Target, a YdhG-like domain-containing protein: MKTDFIEIFQTIRAVLQPYATLGFSNRINSETTYDLWSDKNVVIDGEKRNELYFAAVMIHKGHVGFYYMPVYAEPEMKRIFDPSLLKLLKGKSCFHIKKLDDALLGHIENALAEGYRLYKEKAWV

Starting design, a 65-residue minibinder: SFNEFQDLFRLMMSLMAAAESEDPDAEELRSLFSELKSHVKSVGDPDFEATFSDFLDDFQDKYLN

The predicted pose of the binder on its target:
Amino acid sequence: MKTDFIEIFQTIRAVLQPYATLGFSNRINSETTYDLWSDKNVVIDGEKRNELYFAAVMIHKGHVGFYYMPVYAEPEMKRIFDPSLLKLLKGKSCFHIKKLDDALLGHIENALAEGYRLYKEKAWV
Amino acid sequence: SFNEFQDLFRLMMSLMAAAESEDPDAEELRSLFSELKSHVKSVGDPDFEATFSDFLDDFQDKYLN
């Protein structure tokens, strides 16, 4: 069980990093922040975009924020999340992580894999 | 909206990049912070506010004192 936010951040960052080889770009890689963006040109609701946010991890004062866009992009994805991950969701896109065990990390890994499949299916990556 | 959320997330990341740069500019940070905070409020969606509120509070405490 990890409870140190630096350790939690580093662990989640390590799970995000392989996605930078799967069509996403990392733009911030610091001691507190790691993000993943698609650079694909898309049209969403009639607006041209040359980037799409996918996921990020950031250290906050009271938690580690796991920012995850697919749950906003497709709300039906909430049905496939384990309740232990889903209960941590605040607002539309951020999971608040204060404690990280192997089970929760596995749920984050599954969420990332499903989100990637969704982005590929939509041609967003 | 989806596009509004994307724009707000971009602004949040721009703010972090500026804060963690080699020579942070305090006026730039305050300007970007005010812009993000104002945009989140103007959307009027409680879920947007819930997504960004802890970032806004923590950023102000850490970088704008």

The binder's first helix lies across a largely hydrophobic target surface that includes Trp37, Tyr53, Met58, Tyr67, Met69 and Tyr72. Its third helix meets the target loops around His60 and Lys92. All structures and outcomes here are computed, not measured.

## Trial 1

Problem: The starting sequence is the first working design. What do Phe5→Tyr and Glu20→Tyr do to it?

Solution: The pair is expected to hurt. Binder Tyr5 keeps the old packing and adds a hydrogen bond to target Ser93. However, the binder loses hydrogen bonds from position 20 to target Ser30 and from its Phe2 backbone to target Tyr72, which may outweigh that gain.

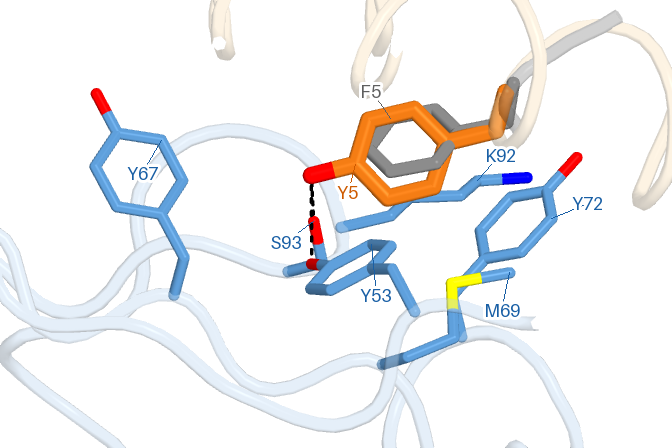
Phe5→Tyr near target Tyr53, Tyr72 and Ser93, with the old side chain gray, the new one orange and target residues blue. These views use one predicted model apiece and draw its polar contacts as dashes; the description keeps to bonds found in a majority of the models.

## Trial 2

Problem: How do Phe5→Ala and Glu20→Trp fare?

Solution: Predicted affinity is lower. The small alanine still touches target Met69 and Tyr72 but cannot reach Tyr53 or Ser93. The tryptophan keeps a hydrogen bond to target Thr32 and loses the one to Ser30. Backbone hydrogen bonds to target Tyr72 also disappear.

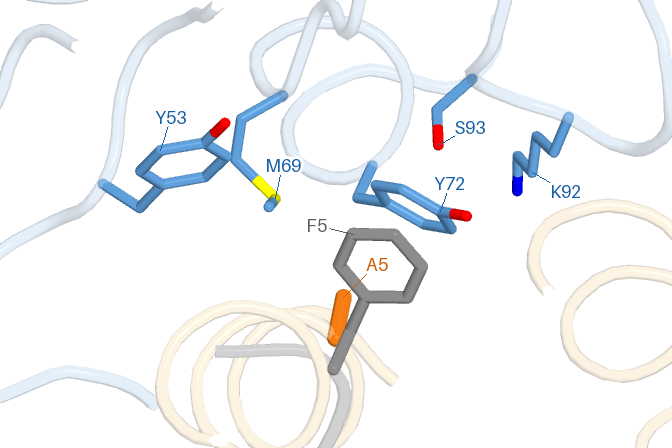
Phe5→Ala with target Tyr53, Met69, Tyr72 and Ser93.

## Trial 3

Problem: What does Ala50→Glu do alone?

Solution: Predicted binding is about the same, and the mutation is not kept. Where alanine only grazes target Lys90 and Gly91, glutamate rests against both and hydrogen-bonds to the Gly91 backbone. Extra contact need not bring a net gain.

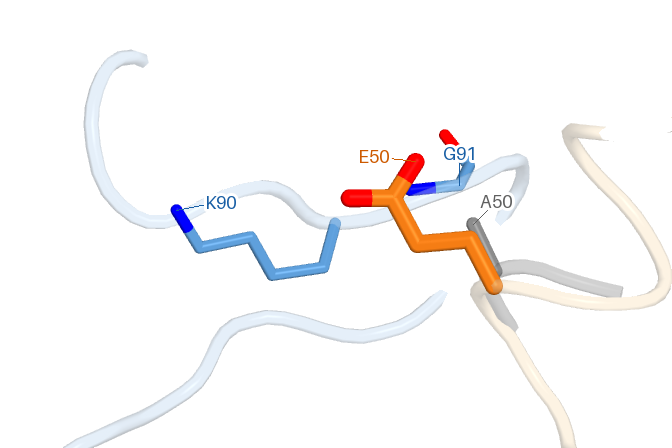
Ala50→Glu beside target Lys90 and Gly91.

## Trial 4

Problem: What follows from Met13→Phe, Ala26→Ile and Ala50→Glu together?

Solution: The prediction is level, so the working design stays. The new phenylalanine adds target Tyr53 and Ala56 to the methionine's contacts, and the glutamate again meets target Lys90 and Gly91. Binder position 26 has no lasting contact either way. Binder Phe5 and Phe9 lose some packing, possibly offsetting the gains.

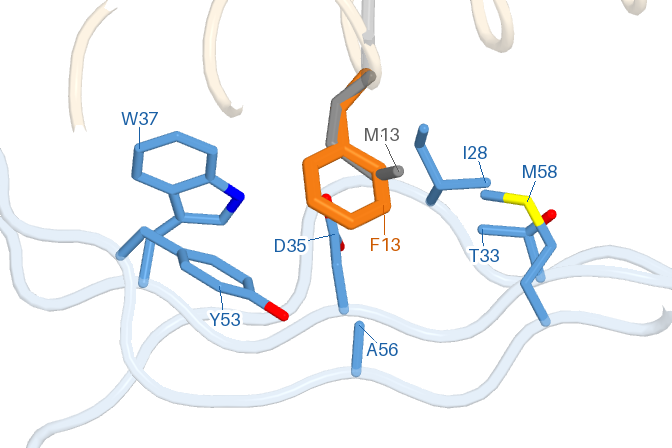
Met13→Phe among target Trp37, Tyr53, Ala56 and Met58.

## Trial 5

Problem: How does the design respond to Phe2→Leu and Thr51→Lys?

Solution: It comes out far behind in the prediction. The leucine retains most of the ring's neighbors but loses target Leu52 and the backbone hydrogen bond to Tyr72. The lysine touches target Gly91 and gives up threonine's hydrogen bond to the Lys92 backbone. Binder Asp47 and Phe48 also lose contacts there, suggesting a looser hold on this loop.

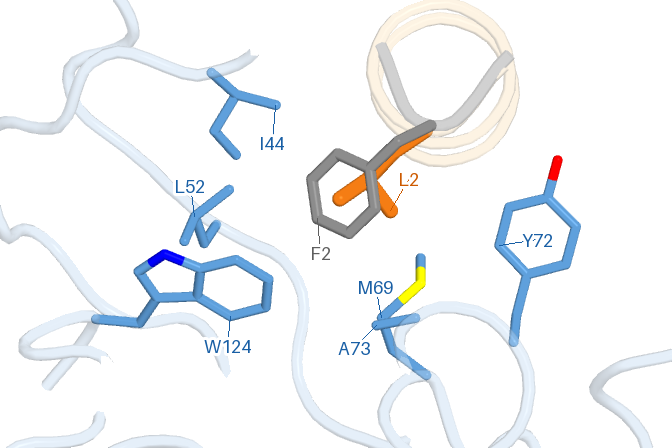
Phe2→Leu among target Ile44, Leu52, Met69 and Trp124.

## Trial 6

Problem: What is the effect of Phe2→Tyr, Glu20→Phe and Asp54→Tyr?

Solution: They are predicted to diminish binding. Binder Tyr2 gains hydrogen bonds to target Tyr119 and the Tyr53 backbone, and binder Tyr54 reaches target His96. The new phenylalanine, however, cannot make glutamate's hydrogen bonds to target Ser30 and Thr32. That is one plausible cost, though no mutation is isolated.

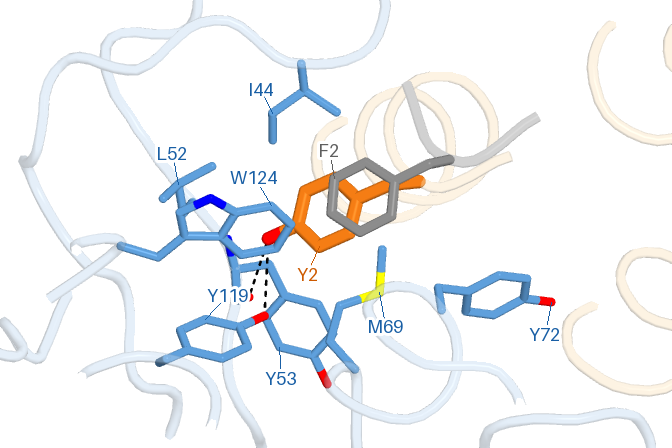
Phe2→Tyr with target Leu52, Tyr53, Tyr119 and Trp124.

## Trial 7

Problem: Where do Asn3→Val and Asp47→Gln leave the design?

Solution: Predicted affinity hardly moves, and neither is kept. The valine trades hydrogen bonds to target Ile44 and Arg49 for packing against Ile44. The glutamine stays against target Gly91 and Lys92 but lacks the charge for the Lys92 salt bridge. These polar links appear dispensable, or their loss is compensated.

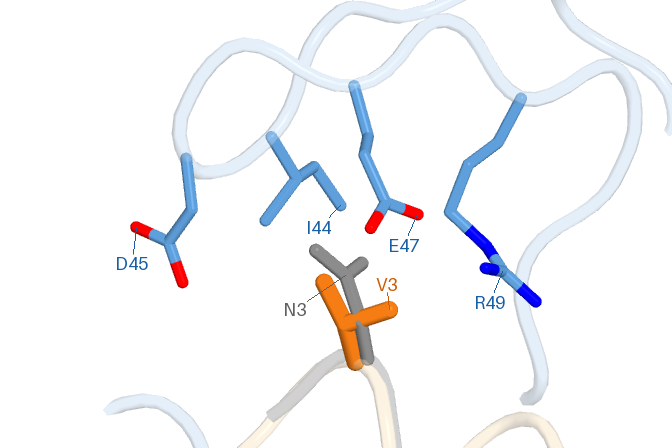
Asn3→Val near target Ile44, Glu47 and Arg49.

## Trial 8

Problem: What if Asp47→Gln comes with Asp45→Tyr?

Solution: This combination is expected to hurt. The salt bridge to target Lys92 goes again, and binder position 45 loses its faint contact with that lysine. Comparison with trial 7 points toward the tyrosine, or toward removing both negative charges near a positive one.

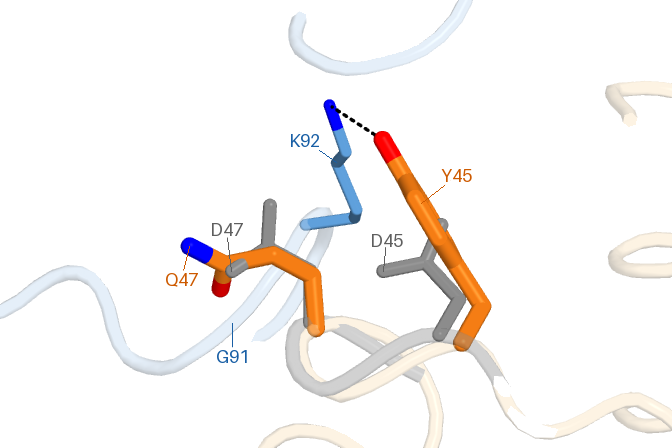
Asp47→Gln and Asp45→Tyr with target Gly91 and Lys92.

## Trial 9

Problem: How do Phe5→Met, Gln6→Asn and Met16→Gln fare?

Solution: Predicted affinity is higher, and all three enter the working design. Binder Met5 keeps target Met69, Tyr72 and Ser93 while exchanging Tyr53 for Lys92. The shorter binder Asn6 sheds packing but hydrogen-bonds to the target backbone at Glu51 as well as Tyr53. Binder Gln16 reaches target Ile28 and Thr33, where methionine touched only Met58. Any of these could contribute.

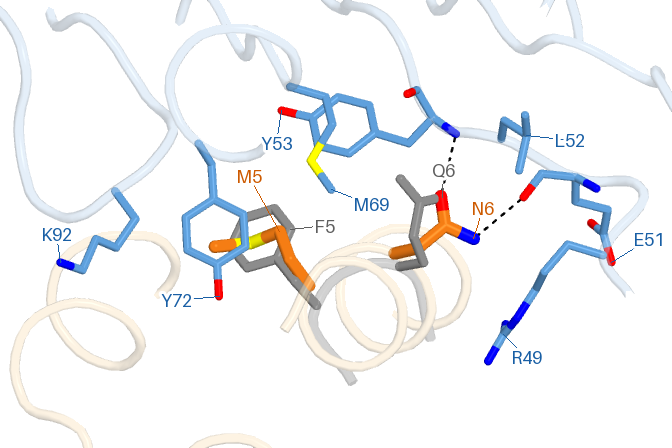
Gln6→Asn and Phe5→Met with target Glu51, Tyr53, Met69 and Tyr72.

## Trial 10

Problem: What do Phe9→Leu, Asp54→Asn and Phe55→Ala do?

Solution: They are predicted to diminish binding sharply. The leucine gains target Met69 but loses Trp37 and Ala56. The asparagine leaves target His63, and the alanine cannot replace the ring lying against target Met58 and His60. Removing aromatic packing from two helices at once is a likely cause.

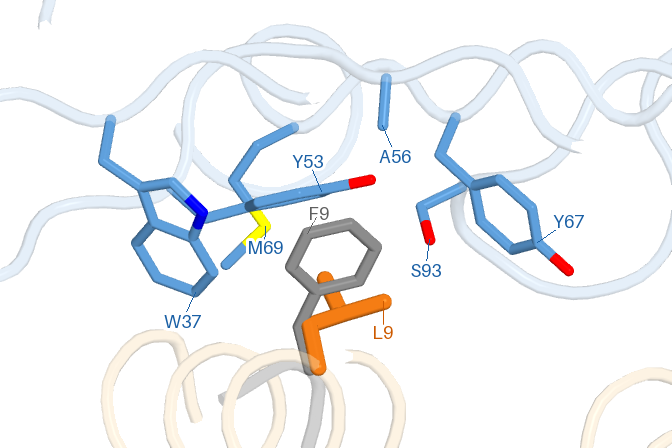
Phe9→Leu among target Trp37, Tyr53, Ala56 and Tyr67.

## Trial 11

Problem: What happens with Met5→Leu, Asp7→Phe and Phe9→Leu?

Solution: The variant falls behind in the prediction. Binder Leu5 loses target Lys92 and Ser93, and binder Leu9 retains only target Tyr53. The new phenylalanine forfeits aspartate's salt bridge with target Arg49 and finds no stable partner. Salt bridges gained elsewhere apparently do not make up the difference.

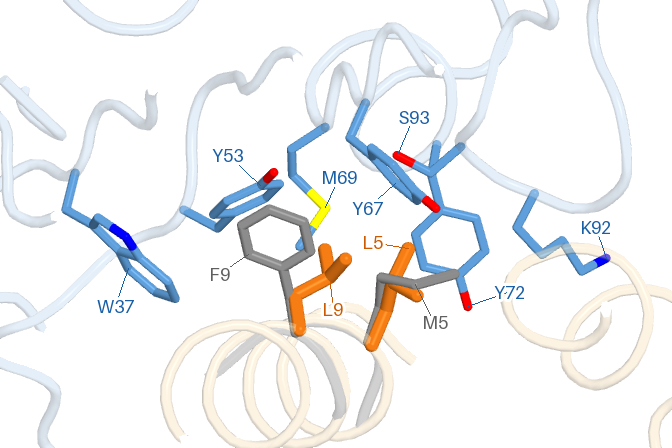
Met5→Leu and Phe9→Leu with target Tyr53, Tyr67, Met69 and Tyr72.

## Trial 12

Problem: What does Ala50→Gly do alone?

Solution: It is expected to hurt. Both residues merely brush target Lys90 and Gly91, so direct contact explains little. Glycine's flexibility may destabilize the third helix, which would fit the loss of the salt bridge from binder Asp47 to target Lys92.

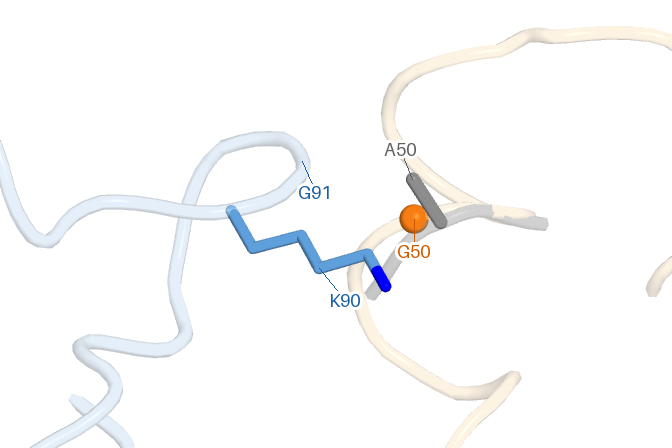
Ala50→Gly beside target Lys90 and Gly91.

## Trial 13

Problem: How does the design respond to Phe9→Tyr and Phe48→Ile?

Solution: It comes out ahead in the prediction, and both join the working design. The tyrosine keeps a ring against target Tyr53 and Tyr67, exchanges Trp37 and Ala56 for Met69, and hydrogen-bonds to Ser93. The isoleucine largely withdraws from target Tyr72 and Lys92, while binder Arg10 gains a salt bridge with target Glu51. The new hydroxyl may matter, but neither mutation is tested alone.

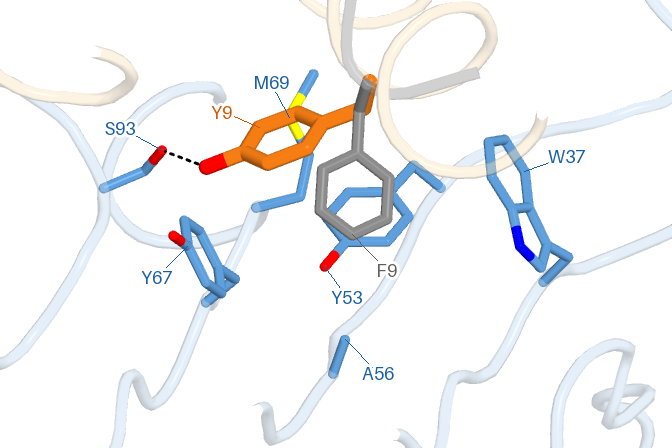
Phe9→Tyr among target Tyr53, Tyr67, Met69 and Ser93.

## Trial 14

Problem: What follows from Met12→Ile, Gln16→Ile and Lys62→Asp?

Solution: Predicted affinity is much lower. Binder Ile12 loses methionine's packing against target Tyr67, whereas binder Ile16 keeps the same neighbors. The new aspartate forms a salt bridge with target Lys61, but binder Asp58 loses its hydrogen bond to target His60. These changes seem modest for such a drop, so the two β-branched isoleucines may also strain the helix.

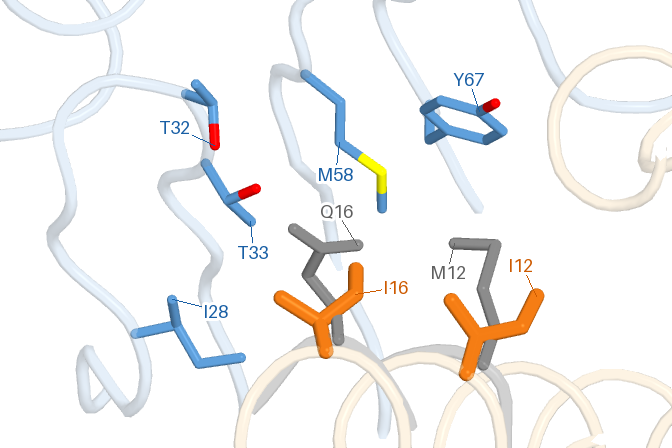
Gln16→Ile and Met12→Ile with target Ile28, Thr33, Met58 and Tyr67.

## Trial 15

Problem: What is the effect of Phe2→Val and Asp54→Ser?

Solution: Predicted binding is essentially unchanged, and the working design stays. The valine keeps target Ile44, Ala73 and Trp124 but loses Leu52 and Met69. The serine only skims target His63, where aspartate packed. Neither original side chain seems essential, which casts more suspicion on Thr51→Lys in trial 5.

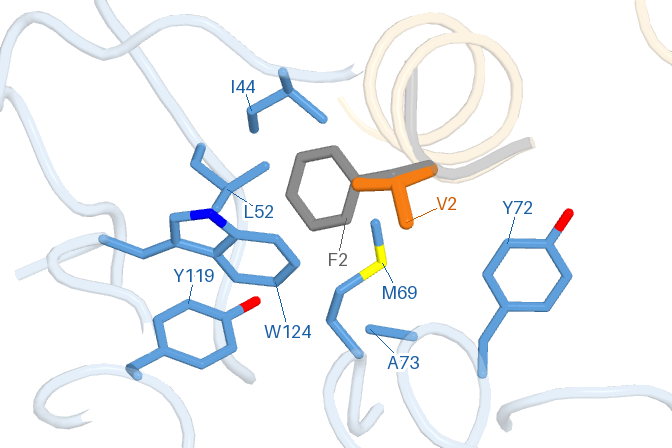
Phe2→Val among target Ile44, Leu52, Ala73 and Trp124.

## Trial 16

Problem: What does Met13→Phe do alone?

Solution: It is predicted to boost binding and enters the working design. The ring keeps target Ile28, Asp35, Trp37 and Met58 and adds Thr33, Tyr53 and Ala56, probably covering this sheet surface more fully. The same mutation brings no net gain in trial 4, so its value seems to depend on the rest of the sequence.

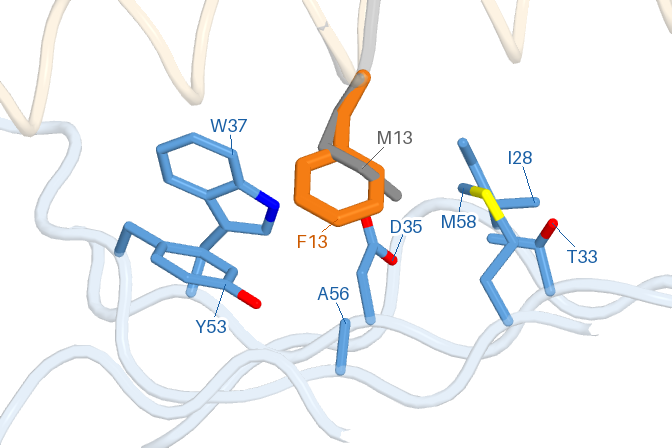
Met13→Phe with target Ile28, Thr33, Trp37, Tyr53 and Ala56.

## Trial 17

Problem: How do Tyr9→Ala, Asp54→Gly and Phe55→Gln fare?

Solution: They are expected to hurt greatly and are not kept. The alanine touches only target Tyr53, losing Tyr67, Met69 and the Ser93 hydrogen bond. The glycine leaves target His63 and may loosen the helix. The glutamine hydrogen-bonds to target Tyr67 but loses Met58. As in trial 10, lost aromatic packing probably contributes.

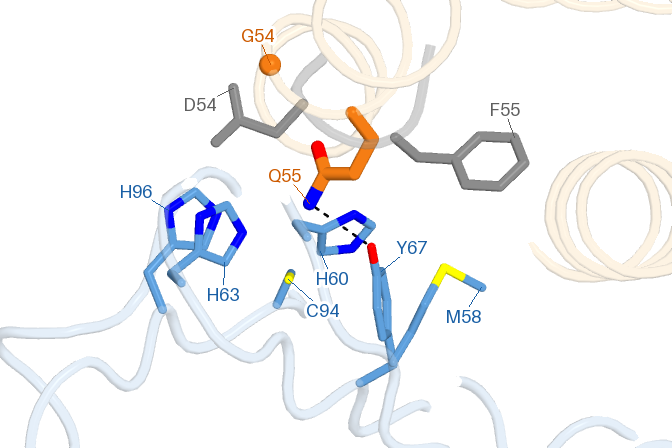
Phe55→Gln and Asp54→Gly with target Met58, His60, His63 and Tyr67.

## What the predictions favor

The best design comes from trial 16: SFNEMNDLYRLMFSLQAAAESEDPDAEELRSLFSELKSHVKSVGDPDIEATFSDFLDDFQDKYLN

It carries Phe5→Met, Gln6→Asn, Phe9→Tyr, Met13→Phe, Met16→Gln and Phe48→Ile. Its predicted affinity is far higher than the starting design's, and its interface is modelled with confidence.

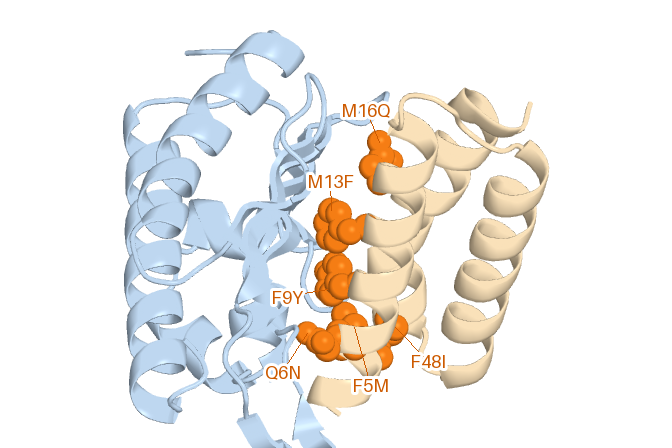
The final complex, with the target pale blue, the binder pale orange and side chains that differ from the start as orange spheres.

The predictions favor aromatic residues at the center of the binder's interface: Phe13 on the target sheet, Tyr9 with its hydroxyl at target Ser93, and Phe55 against target Met58 and His60. Only Phe13 is supported by a single-mutation trial. Around these, the favored binder has flexible methionines at 5 and 12, glutamine at 16, and short polar side chains at 6 and 51 that bond to the target backbone. It also keeps Glu20 bonded to target Ser30 and Thr32, and acidic residues near target Lys92.

Binder positions 2 and 54 tolerate valine and serine together. The predictions argue against glycine at 50 and, from combined mutations only, against aromatics at 20, lysine at 51, paired isoleucines at 12 and 16, and removing the rings at 9 and 55.